Scientist: The target is the (S)-ureidoglycine aminohydrolase cupin domain-containing protein from Actinomycetes.

Target sequence: MTSRTIKDIVVLGESEPENVRQVRKGPDRWISGELAITNTLHFTSPDGAFTSGIWESTPGKFRAVYEEDEFYHMLHGRVVIADDDGNARTFVPGDTIVVPAGFTGTWEVLEPTKKFYAHYRPLDDDRTGPAVQAG

Starting minibinder: MSRIEKIIDAARNPEKYSDEELAEIFKGATDEELSILLDLAQRQGNKEAYRYLMKQKALMGHGGLGALTEEEAKKFVELLKKQ

In silico complex, binder last:
Amino acid sequence: MTSRTIKDIVVLGESEPENVRQVRKGPDRWISGELAITNTLHFTSPDGAFTSGIWESTPGKFRAVYEEDEFYHMLHGRVVIADDDGNARTFVPGDTIVVPAGFTGTWEVLEPTKKFYAHYRPLDDDRTGPAVQAG
Amino acid sequence: MSRIEKIIDAARNPEKYSDEELAEIFKGATDEELSILLDLAQRQGNKEAYRYLMKQKALMGHGGLGALTEEEAKKFVELLKKQ
């Protein structure tokens, strides 16, 4: 096992990110609004199963499909998450949530929004792996 | 052959293509196409490719319009052929 020190601790928002990407939703997910997204990726675990960073967006609405568990901590803004049955909930700064893999629905960003995130999908995840193989 | 079918064939049978052909096929892969490649890398047990795809997937988010650049596609081809 690799020994770790304080130098190996990644501080979201302070440490040098692994990558920063400007993102727009494609036509299959975009519903309305500008949705100018900046994703700042700070950490990827050695096996890739865990990533963490900062997500920011201007207002808009998009369709979300969750293939991994996602942890969020809301820093700024206001969003509505709704499922495919129309049940919805509003989230605001200070809210901390997990959206589990398998969730589908919509995100509506009502104000410029910023959140910490972590994604979790292990290589051998039986929830997101292939269905029964053909033949 | 549709683009999705081509991507799947190339990822399953990389030996059928030159490195240059693979890079061109994977160049421009979108978030949805990355999801397909993640599933394939998971089934193939290709840990390095899986890790790389998880990074790209996290950067793009849910259906991002961004796409793999030529450099990113070449890196993926390298990982795909490392076995």
């Amino acid at each position: 096992m690799t020994s770790r020190t304080i130098k190996d601790i990644v501080v979201l928002g302070e440490s040098e990110p692994e990558n920063v990407r400007q993102v727009r939703k494609g036509p299959d997910r975009w519903i309305s609004g500008e949705l100018a997204i900046t994703n700042t990726l700070h950490f990827t675990s050695p096996d890739g199963a865990f990533t963490s960073g900062i997500w920011e967006s201007t207002p808009g609405k998009f369709r979300a499909v969750y293939e991994e568990d996602e942890f969020y901590h809301m820093l700024h803004g206001r969003v509505v998450i709704a499922d495919d049955d129309g049940n919805a909930r509003t989230f605001v700064p200070g809210d901390t949530i997990v959206v589990p893999a398998g969730f589908t629905g919509t995100w509506e960003v009502l104000e410029p929004t910023k959140k910490f995130y972590a994604h979790y999908r292990p290589l051998d995840d039986d929830r997101t792996g292939p269905a029964v193989q053909a033949g | 052959m549709s683009r999705i079918e081509k991507i799947i064939d190339a990822a399953r049978n990389p030996e059928k293509y030159s490195d240059e052909e693979l890079a061109e096929i994977f160049k421009g892969a979108t978030d949805e196409e990355l999801s397909i490649l993640l599933d394939l890398a998971q089934r193939q047990g290709n840990k390095e490719a899986y890790r790389y795809l998880m990074k790209q997937k996290a950067l793009m988010g849910h259906g991002g319009l961004g796409a793999l650049t030529e450099e990113e596609a070449k890196k993926f081809v390298e990982l795909l052929k490392k076995q």

Colleague: All structures and binding outcomes here come from prediction, not measurement.

Scientist: Where does the binder's G66Y variant land relative to the starting sequence?

Colleague: On par, by prediction. This loop glycine only grazes target R21 and R24, and tyrosine likewise just brushes V23 and R24.

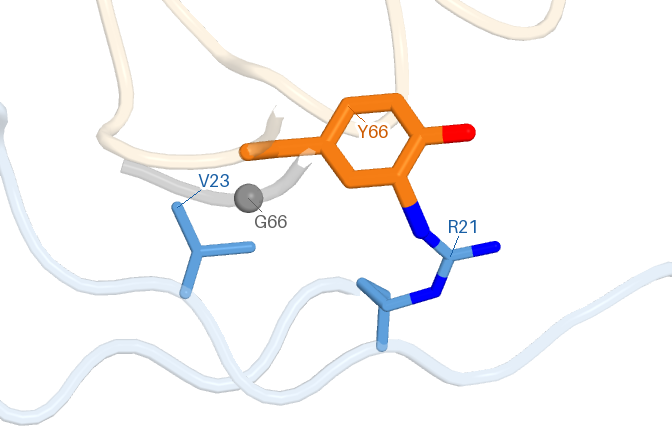
G66Y near target R21 and V23, with the old residue gray, the new one orange and target residues blue. Here and below, any dashes link polar atoms that lie close in one sampled model; the text follows the consensus of the predictions, so the two can differ.

Scientist: Would you keep or drop L65I?

Colleague: Either way; predicted binding doesn't shift, so leucine stays. Both loop residues rest against target R24, K25 and G26 and form a backbone-to-backbone hydrogen bond with R24.

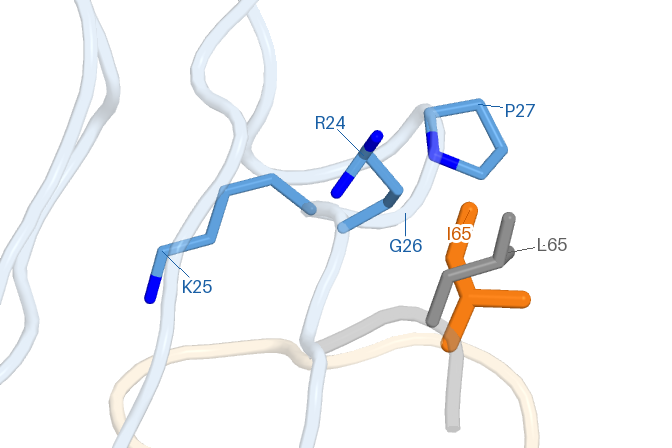
L65I beside target R24, K25, G26 and P27.

Scientist: If we introduce Y50D, should the binder improve?

Colleague: No, expect a decline. In helix 4, tyrosine hydrogen-bonds to target R121 and lies against P122 and L123. Aspartate may be too short and polar to replace it, but this variant has no reliably modelled placement to confirm that.

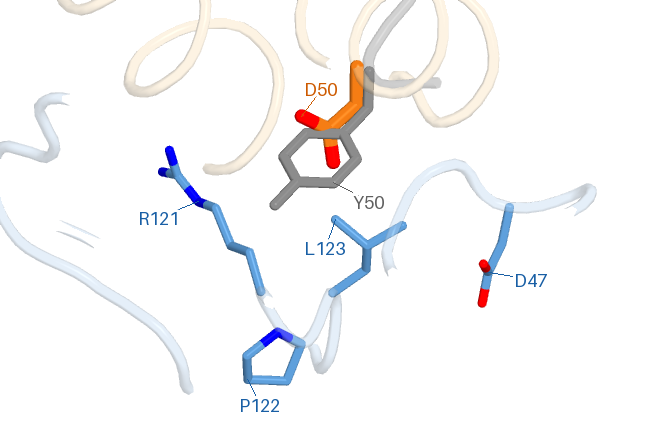
Y50D with target D47, R121, P122 and L123.

Scientist: True or false: G66E would outperform the parent sequence.

Colleague: False, they are predicted to tie. The loop gains a hydrogen bond to target R21, but through its backbone, and the new charge forms no salt bridge.

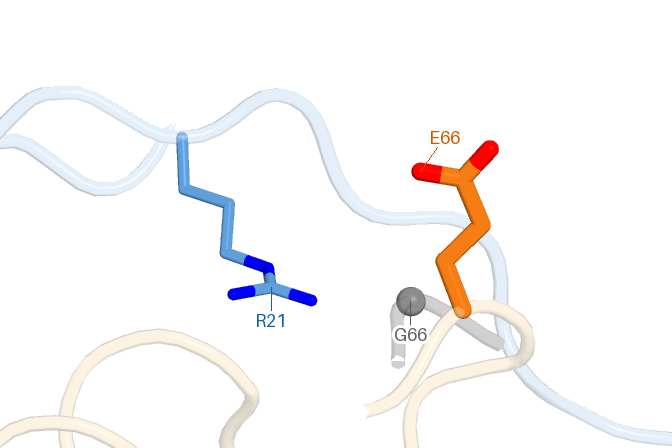
G66E beside target R21.

Scientist: Up, down or flat: binding after G66S?

Colleague: Flat, as modelled. Serine only skims target V23. None of the replacements changes the outcome, suggesting this loop side chain matters little, and glycine stays.

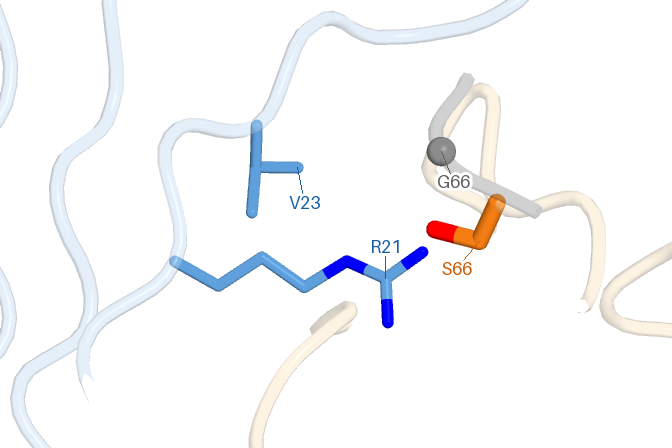
G66S near target R21 and V23.

Scientist: Does binding go down after M60F?

Colleague: No, it is predicted to go up, and M60F joins the parent sequence. Both helix 4 residues lean on target R21. A flat aromatic ring may suit arginine better, though the contacts alone don't explain the gain.

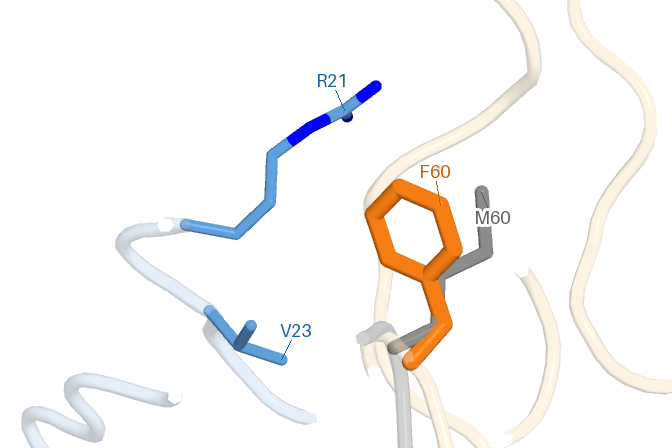
M60F with target R21 and V23.

Scientist: Where does E72K land relative to this new parent sequence?

Colleague: Below it, by prediction. The helix 5 glutamate forms a salt bridge with target R21. Lysine puts a positive charge there, probably turning attraction into repulsion.

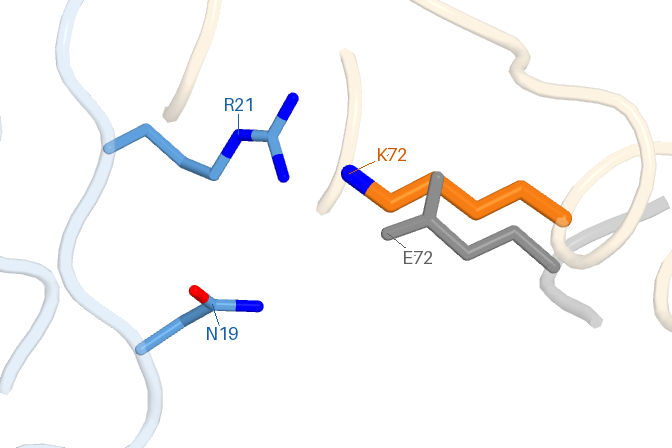
E72K near target N19 and R21.

Scientist: Would you keep or drop S35N?

Colleague: Either way; computed binding holds level, so serine stays. Both small polar residues hydrogen-bond from helix 3 to target E67. Binder Y50 loses its bond to the target R121 backbone without apparent cost.

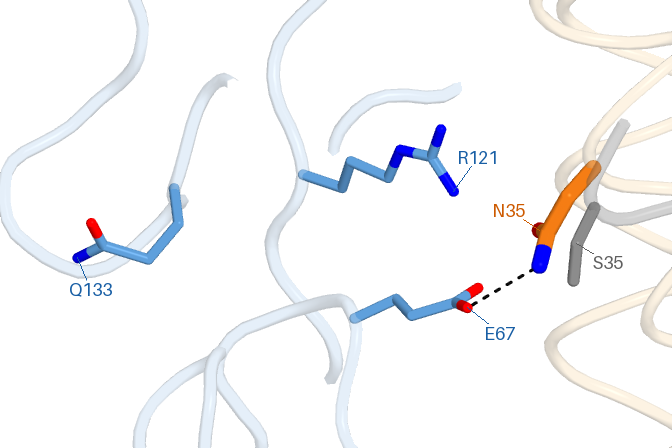
S35N with target E67, R121 and Q133.

Scientist: Should we expect improvement from M54R?

Colleague: Yes, a large predicted improvement, and it is carried forward. Methionine in helix 4 sits against target G48 and R121. Arginine keeps that packing, adding hydrogen bonds to the G48 and A49 backbone and a salt bridge with E68. Its long, positive side chain seems well matched to those oxygen atoms.

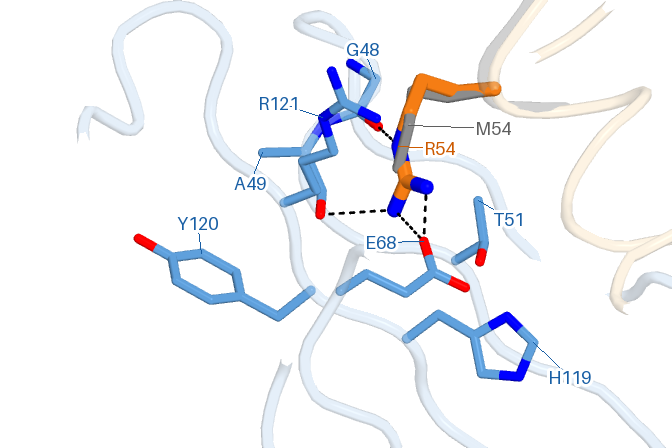
M54R among target G48, A49, E68 and R121.

Scientist: True or false: with R54 in the binder, S35N would outperform the parent sequence.

Colleague: False, another predicted tie, and serine remains. Asparagine now touches target E67 without serine's hydrogen bond. The salt bridge from binder K57 to target E67 also disappears, as does the backbone bond from binder G63 to target G26, though G63 gains one to target K25.

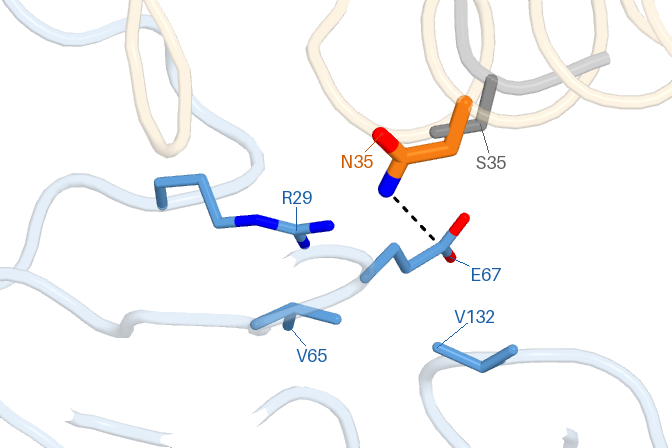
S35N with target R29, V65, E67 and V132.

Scientist: Up, down or flat after K57Q?

Colleague: Sharply down, as predicted. The helix 4 lysine pairs with target E67, whereas neutral glutamine hardly reaches E68 and R121. Since the preceding variant loses that bridge harmlessly, positive charge near this acidic patch may matter more than the particular pairing.

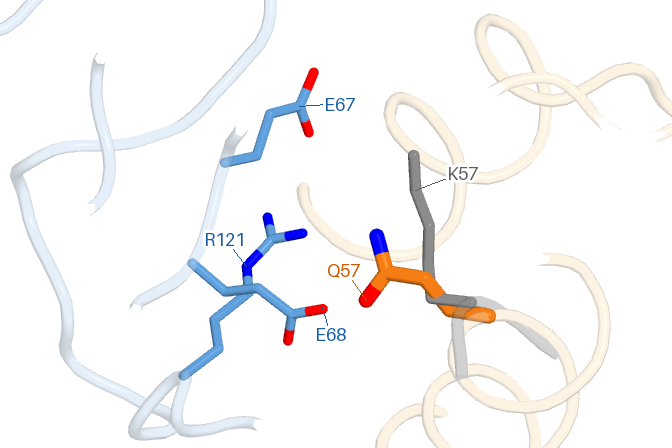
K57Q near target E67, E68 and R121.

Scientist: Does binding go down after G63S?

Colleague: Yes, predicted binding falls steeply. Serine presses against target K25, and glycine's backbone bond to G26 is gone. That loss is tolerated with S35N, so the likelier cause is that this loop needs glycine's small size or backbone freedom.

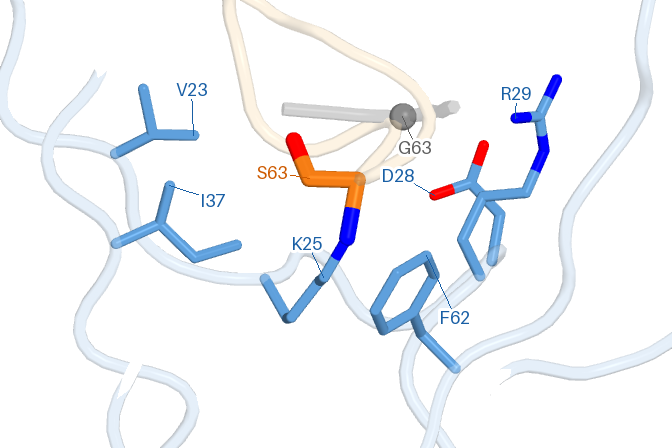
G63S with target V23, K25, D28 and R29.

Scientist: Where does K55Q land relative to the parent sequence?

Colleague: Above it in the predictions, so it is retained. This helix 4 position trades a salt bridge with target E18 for hydrogen bonds to E18 and T44, while still touching L41 and T44. A neutral amide apparently fits these mixed surroundings better.

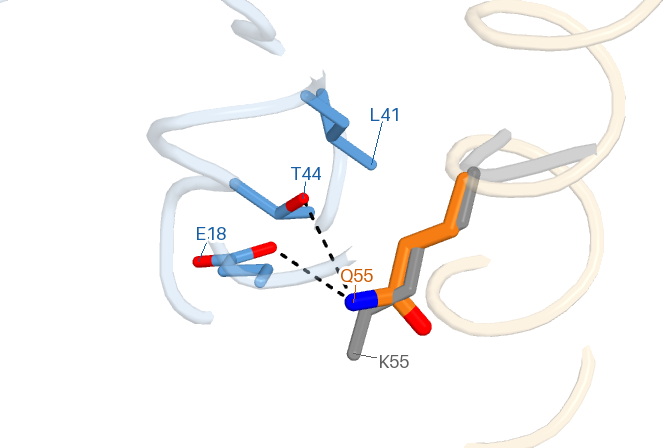
K55Q with target E18, L41 and T44.

Scientist: Would you keep or drop L59P?

Colleague: Drop it; predicted binding suffers badly. Leucine in helix 4 nestles among target N19, R21, N39 and L41, with a backbone hydrogen bond to N39. Proline keeps only the packing against N39, and the binder shifts position. Proline may also distort the helix, since it lacks a backbone amide hydrogen.

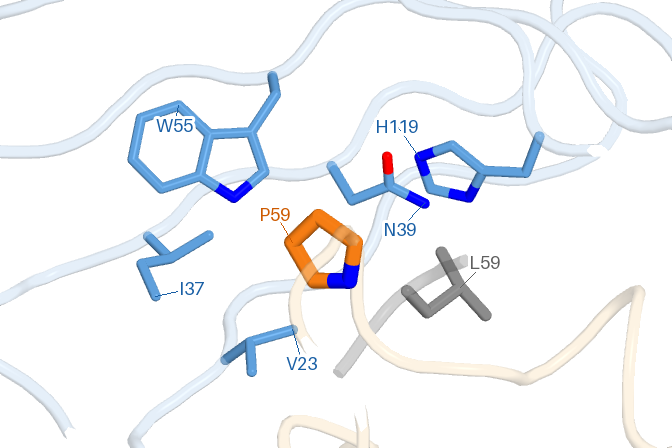
L59P near target V23, I37 and N39, with the old binder overlaid on the new pose.

Scientist: If we introduce D31K, should the binder improve?

Colleague: No, expect a large decline. In the parent sequence, this helix 3 aspartate forms a salt bridge with target R29. Lysine probably repels that arginine, and binder L59, F60 and G61 lose contacts too.

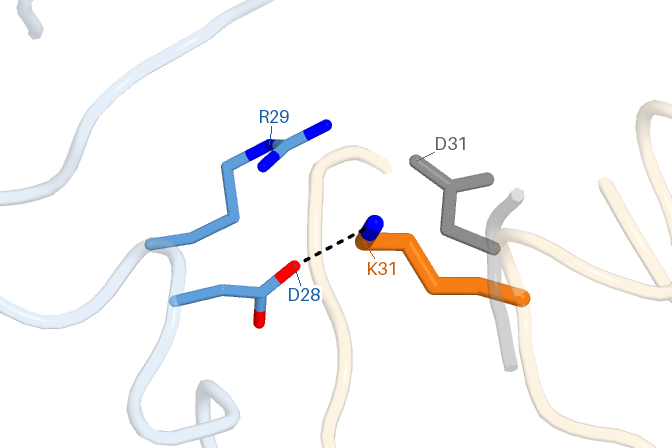
D31K beside target D28 and R29.

Scientist: True or false: Y50L would outperform the parent sequence.

Colleague: False, it is predicted to fall far short. Leucine still meets target L123 but loses the hydrogen bond to the R121 backbone, and binder D31, L38 and R51 also lose contacts. That bond disappears harmlessly in the first S35N variant, so tyrosine's ring and reach may be what both leucine and aspartate lack.

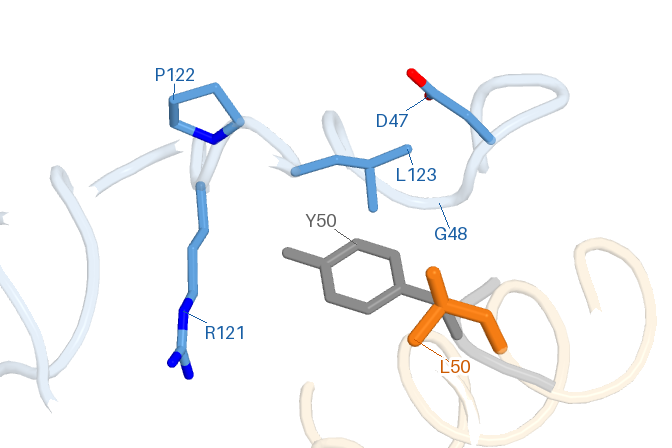
Y50L with target R121, P122 and L123.

Scientist: Up, down or flat after R54M?

Colleague: Far down, by prediction. Restored methionine lies against target G48 and R121 but cannot make arginine's bonds to the G48 and A49 backbone or its bridge to E68. This supports those polar contacts as the source of the earlier gain.

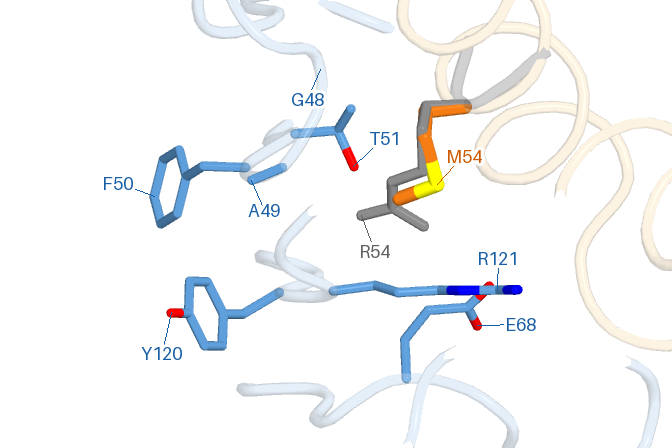
R54M among target G48, A49, E68 and R121.

Scientist: Which design is best overall?

Colleague: The one carrying M60F, M54R and K55Q. It is predicted to bind far better than the start, with a confidently modelled interface.

Final sequence: MSRIEKIIDAARNPEKYSDEELAEIFKGATDEELSILLDLAQRQGNKEAYRYLRQQKALFGHGGLGALTEEEAKKFVELLKKQ

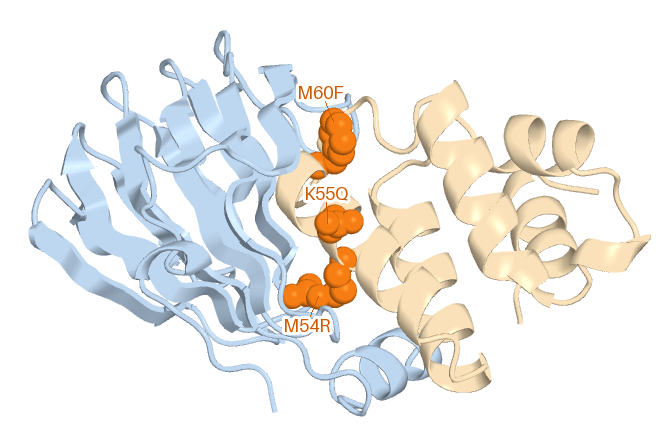
The final complex, with the target pale blue, the binder pale orange and the M54R, K55Q and M60F side chains as orange spheres.

Scientist: What does this target want from a binder?

Colleague: The predictions favor an interface centred on binder helix 4. On its polar side, they favor arginine at 54 for target E68 and the G48 and A49 backbone, glutamine at 55 for target E18 and T44, and lysine at 57 near target E67. For packing, they favor tyrosine at 50 against target R121 and L123, leucine at 59 by target N39 and L41, and phenylalanine at 60 on target R21 and V23.

Outside that helix, they favor acidic residues at binder 31 and 72, facing target R29 and R21, and glycine at 63 in the loop. Binder R51 and H62 make extensive modelled contacts, but no variant tests them. Binder positions 35, 65 and 66 tolerate the substitutions tried without gaining from them.

The predictions argue against placing lysine at binder 31 or 72, removing the positive charge at 54 or 57, shrinking the tyrosine at 50, putting proline at 59, or adding a side chain at 63.